# Designing a minibinder against SarS

The target is the HTH-type transcriptional regulator SarS from *Staphylococcus aureus*.

Target sequence: MKYNNHDKIRDFIIIEAYMFRFKKKVKPEVDMTIKEFILLTYLFHQQENTLPFKKIVSDLCYKQSDLVQHIKVLVKHSYISKVRSKIDERNTYISISEEQREKIAERVTLFDQIIKQFNLADQSESQMIPKR

Starting binder: QSPEFRKARRFMSRILKYMREAKEYGYEGVLDDLKDFFLAYVLYAAARGELSPEEVEELLKEFRKGYEEILKAQ

Every structure and outcome here is predicted by computation, and none has been measured.

## Trial 1

Can you say whether A22→R with D32→L raises binding?

Prediction: It doesn't; it lowers it sharply. Arginine rests against target F12, as alanine did, but leucine cannot replace aspartate's salt bridge to target K35. Binder Y18 also loses target I129 and P130. Either edit could be responsible, and the starting design remains the incumbent.

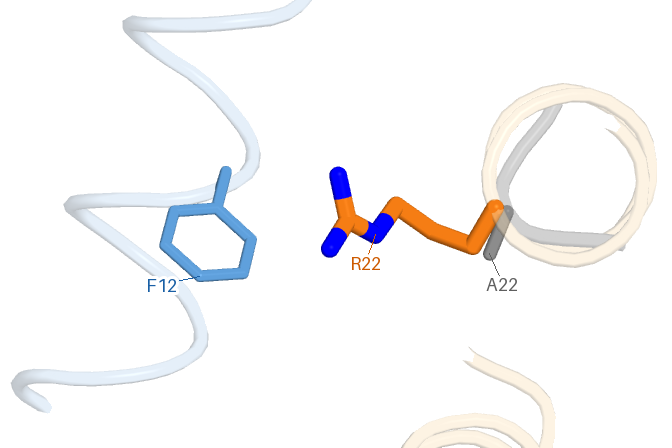
A22→R beside target F12, with the old binder overlaid on the new pose (old side chain gray, new orange, target residues blue). Only one of the repeated predictions is pictured each time, with dashes for its possible hydrogen bonds; only those that persist from model to model count as bonds in the text.

## Trial 2

Does F11→E with R64→M reduce binding?

Prediction: Yes, greatly. Position 11 stops touching target E125, perhaps because two glutamates repel. Methionine lies against target L60 and C61 but gives up arginine's hydrogen bond to target S58. Neither edit is kept.

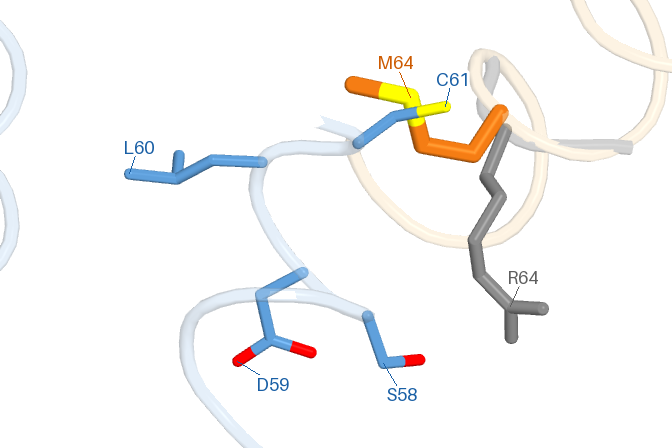
R64→M with target S58, D59, L60 and C61.

## Trial 3

Imagine the incumbent with only A22→S and F37→M changed. How would its affinity compare?

Prediction: It is higher, and this becomes the incumbent. Serine stays against target F12, which binder Y18 and V30 now also reach. In the second helix, methionine keeps target M19 and M128 while exchanging target Y18 for I15 and I129. A flexible chain may fit this hydrophobic patch better than a ring, though the edits' contributions cannot be separated.

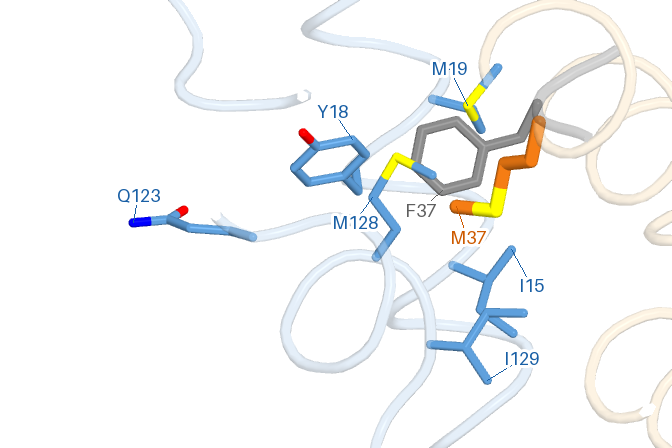
F37→M among target I15, Y18, M19, M128 and I129.

## Trial 4

If Y25→F, D33→G and M37→P were made, would binding suffer?

Prediction: Yes, severely, so the incumbent stays. Position 25 leaves target N5, K8 and F12. Glycine forfeits contact with target M19 and a salt bridge to K23, while proline loses target M128 and I129. Glycine and proline both tend to destabilize helices, so the second helix itself may be weakened.

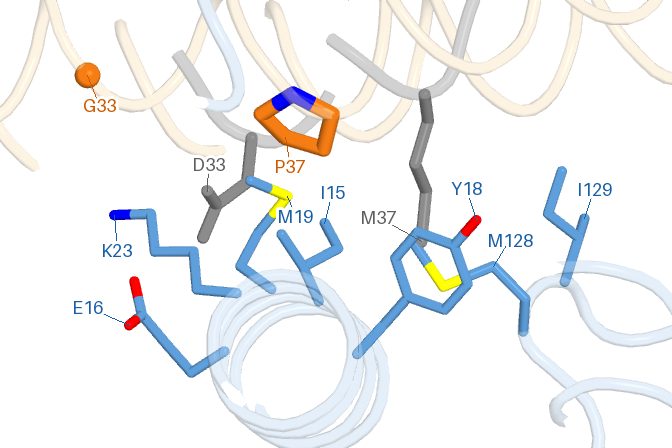
M37→P and D33→G with target I15, M19, K23, M128 and I129.

## Trial 5

Would you say I15→V with K35→V raises binding?

Prediction: It doesn't; binding is about flat, and the incumbent stays. Binder V15 still touches target I129. Binder V35 keeps target Y62 but loses lysine's hydrogen bond to the backbone of target C61. A new hydrogen bond from binder D36 to target Y62 may compensate.

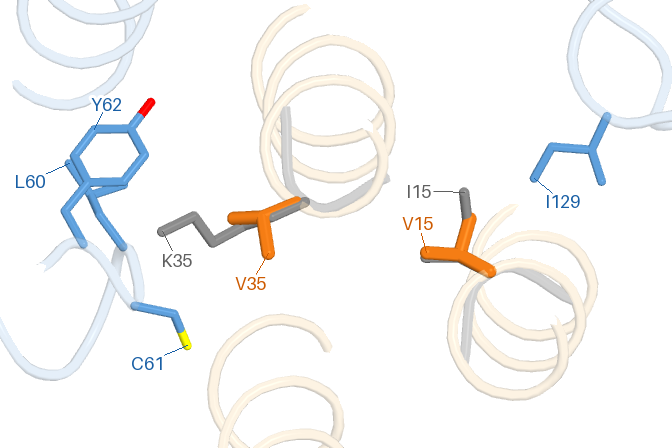
K35→V and I15→V with target C61, Y62 and I129.

## Trial 6

Do M19→A and M37→L reduce binding?

Prediction: No, binding roughly holds. Binder position 19 has no lasting target contact in either form. Leucine at 37 retains target M19, M128 and I129, trading I15 for Y18, which suggests this patch accepts more than one aliphatic shape. The incumbent is unchanged.

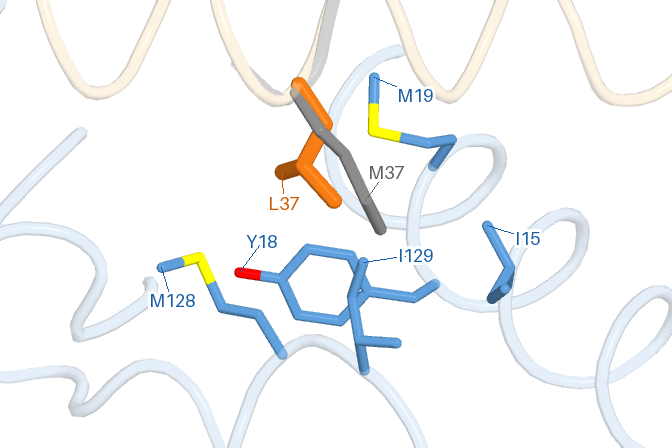
M37→L among target I15, Y18, M19, M128 and I129.

## Trial 7

Picture a binder differing from the incumbent only by S22→I and Y27→R. How would its affinity compare?

Prediction: It is far lower, and both edits are dropped. Binder Y27, in the loop after the first helix, covers target I9, F12 and I13 and hydrogen-bonds to E16. Arginine only grazes target F12 and E16, despite its complementary charge, and isoleucine scarcely meets F12. This surface probably prefers a ring at 27, a small residue at 22, or both.

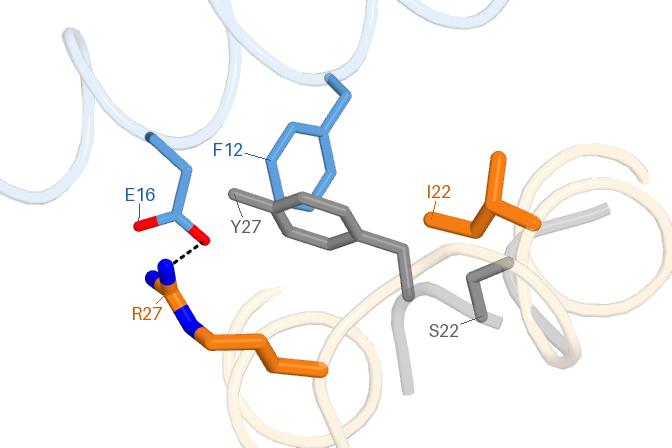
Y27→R and S22→I near target F12 and E16, with the old binder overlaid on the new pose.

## Trial 8

Would binding suffer if L60→M and R64→Y were made?

Prediction: Yes, heavily. In the third helix, methionine gives up target Y42 and only brushes target D59 and L60. Tyrosine keeps target C61 but loses the S58 hydrogen bond, as happened in trial 2, hinting that this bond matters. The incumbent stands.

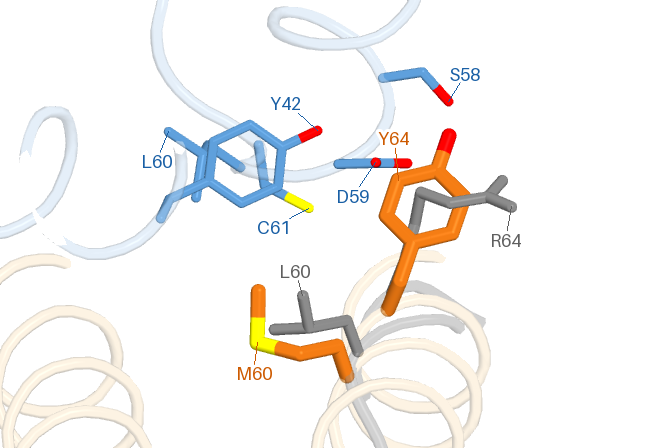
R64→Y and L60→M with target Y42, S58, D59, L60 and C61.

## Trial 9

Can you tell whether D32→Y, D33→P and R64→E raise binding?

Prediction: They don't; they lower it drastically and are discarded. The original residues supply salt bridges to target K35 and K23 and the hydrogen bond to S58. The variant cannot be placed reliably on the target, so its contacts are unknown. Removing those polar partners while putting proline into a helix is a plausible cause.

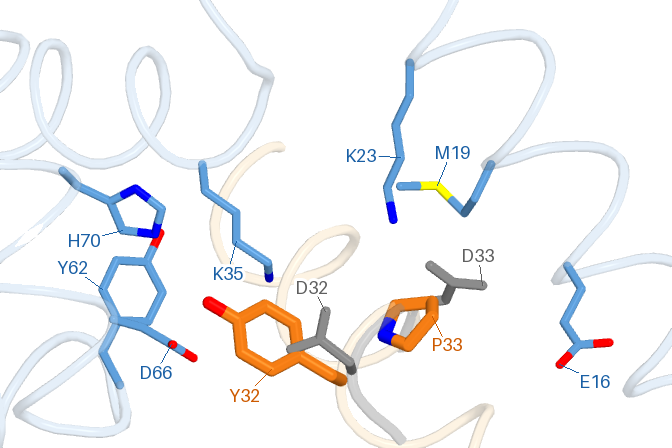
D33→P and D32→Y near target M19, K23 and K35, with the variant overlaid on the earlier design's pose.

## Trial 10

Do Y18→K, Y25→L and Y44→R reduce binding?

Prediction: No, they increase it, and all three join the incumbent. Lysine sheds tyrosine's contacts with target F12, I15, I129 and P130, but forms a salt bridge to target D11 and a hydrogen bond to Y3. Arginine likewise turns a hydrogen bond to target D112 into a salt bridge, still touching I115. Leucine preserves the packing against target N5, K8 and F12. Pairing charges with the two aspartates may explain the gain, though no edit is tested alone.

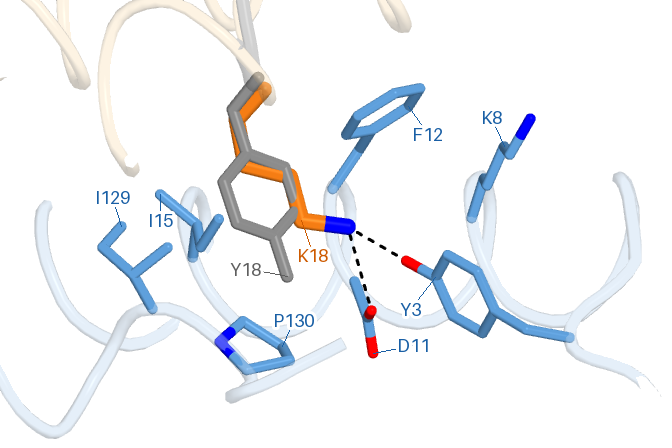
Y18→K with target Y3, D11, F12, I15, I129 and P130.

## Trial 11

Suppose the incumbent changes only by L25→H and V30→K. How would affinity compare?

Prediction: It is lower, so neither edit is kept. Histidine loses hold of target N5, K8 and F12. Lysine gains a salt bridge to target E16 but abandons valine's packing against target F12 and I15. Here, a new charge pair apparently cannot repay the lost nonpolar contact.

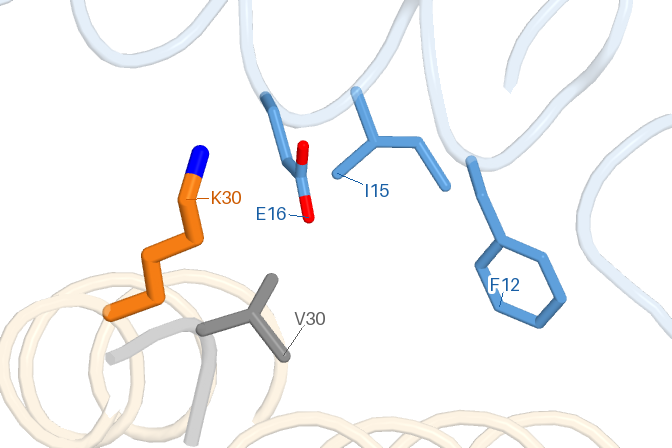
V30→K beside target F12, I15 and E16.

## Trial 12

If K18→L, L43→E and A46→G were made, would binding suffer?

Prediction: Yes, greatly, and the incumbent stays. The edits remove the charge paired with target D11, the leucine against target I38, T41 and Y42, and the methyl group against target H45. No trustworthy bound arrangement emerges, so contacts cannot tell us which loss matters most.

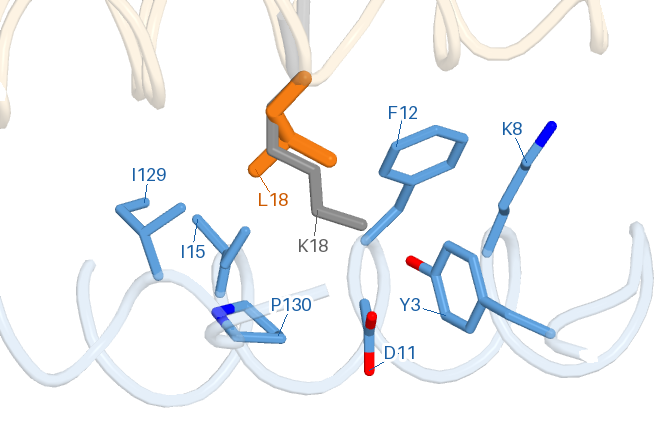
K18→L near target Y3 and D11, with the variant overlaid on the earlier design's pose.

## Trial 13

Would you say Y41→F with A73→S raises binding?

Prediction: It doesn't; binding is essentially level. Tyrosine at 41 only skims target E125, whereas phenylalanine settles against target A121, without evident benefit. Binder position 73 makes no stable target contact either way. The incumbent is retained.

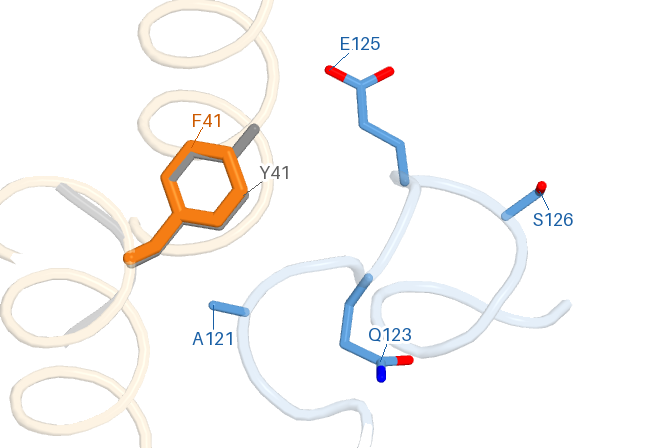
Y41→F with target A121, Q123, E125 and S126.

## Trial 14

Does L25→S with L43→Q reduce binding?

Prediction: Yes, it does, and the pair is set aside. Serine hardly reaches target F12 and loses N5 and K8. Glutamine keeps target T41 and Y42 but loses I38. Both edits remove hydrophobic surface, which may account for the decline.

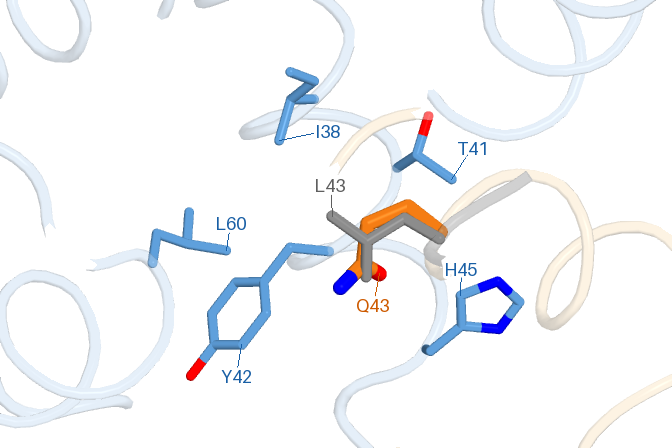
L43→Q with target I38, T41, Y42 and H45.

## Trial 15

Imagine the incumbent altered only by Y41→L and L43→N. How would its affinity compare?

Prediction: It is higher, making this the incumbent. Leucine replaces a glancing contact with target E125 by packing against target L120 and A121. Asparagine keeps target T41 and Y42 and loses I38, as glutamine did, but adds a hydrogen bond to target H45. A polar residue may suit 43 when its geometry allows that bond, although the gain could equally come from 41.

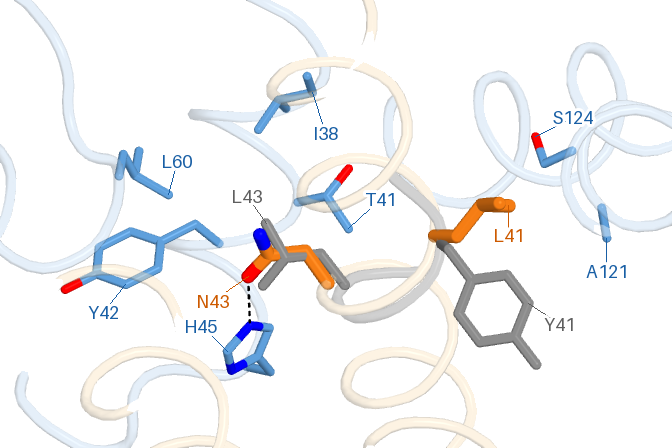
L43→N and Y41→L with target T41, Y42, H45 and A121.

## Trial 16

Would binding suffer if D32→E and L60→F were made?

Prediction: No, it holds about steady. Glutamate preserves the salt bridge to target K35, suggesting that charge matters more than length here. Phenylalanine keeps target Y42 and D59 and adds H45, with no clear advantage. The incumbent stays.

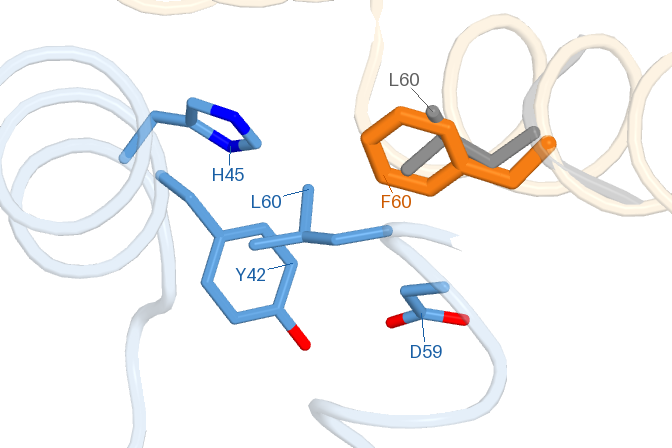
L60→F with target Y42, H45, D59 and L60.

## The best design

The design from trial 15 is the best overall and is predicted to bind far better than the start. It carries Y18→K, A22→S, Y25→L, F37→M, Y41→L, L43→N and Y44→R.

Final sequence: QSPEFRKARRFMSRILKKMRESKELGYEGVLDDLKDMFLALVNRAAARGELSPEEVEELLKEFRKGYEEILKAQ

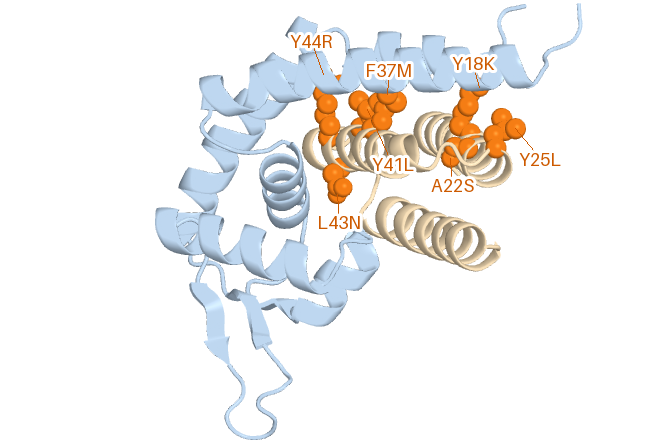
The final complex, with the target pale blue, the binder pale orange and side chains that differ from the start as orange spheres.

## What does SarS want from a binder?

Because the edits came in groups, these preferences are inferences. Around target F12, the predictions favor a small residue at binder position 22, leucine or tyrosine at 25, tyrosine at 27 and valine at 30. Along the second helix, they favor methionine or leucine at 37 against target M19, and leucine at 41 against target L120 and A121, together with asparagine at 43 bonding to target H45.

They also favor matched polar partners: lysine at binder 18 for target D11, arginine at 44 for target D112, acidic residues at 32 and 33 for target K35 and K23, and arginine at 64 for target S58.

They disfavor designs that put bulky residues at 22, replace the packing at 25, 27 or 30 with strongly polar side chains, remove the charges at 32, 33 or 64, or bring proline or glycine into the second helix.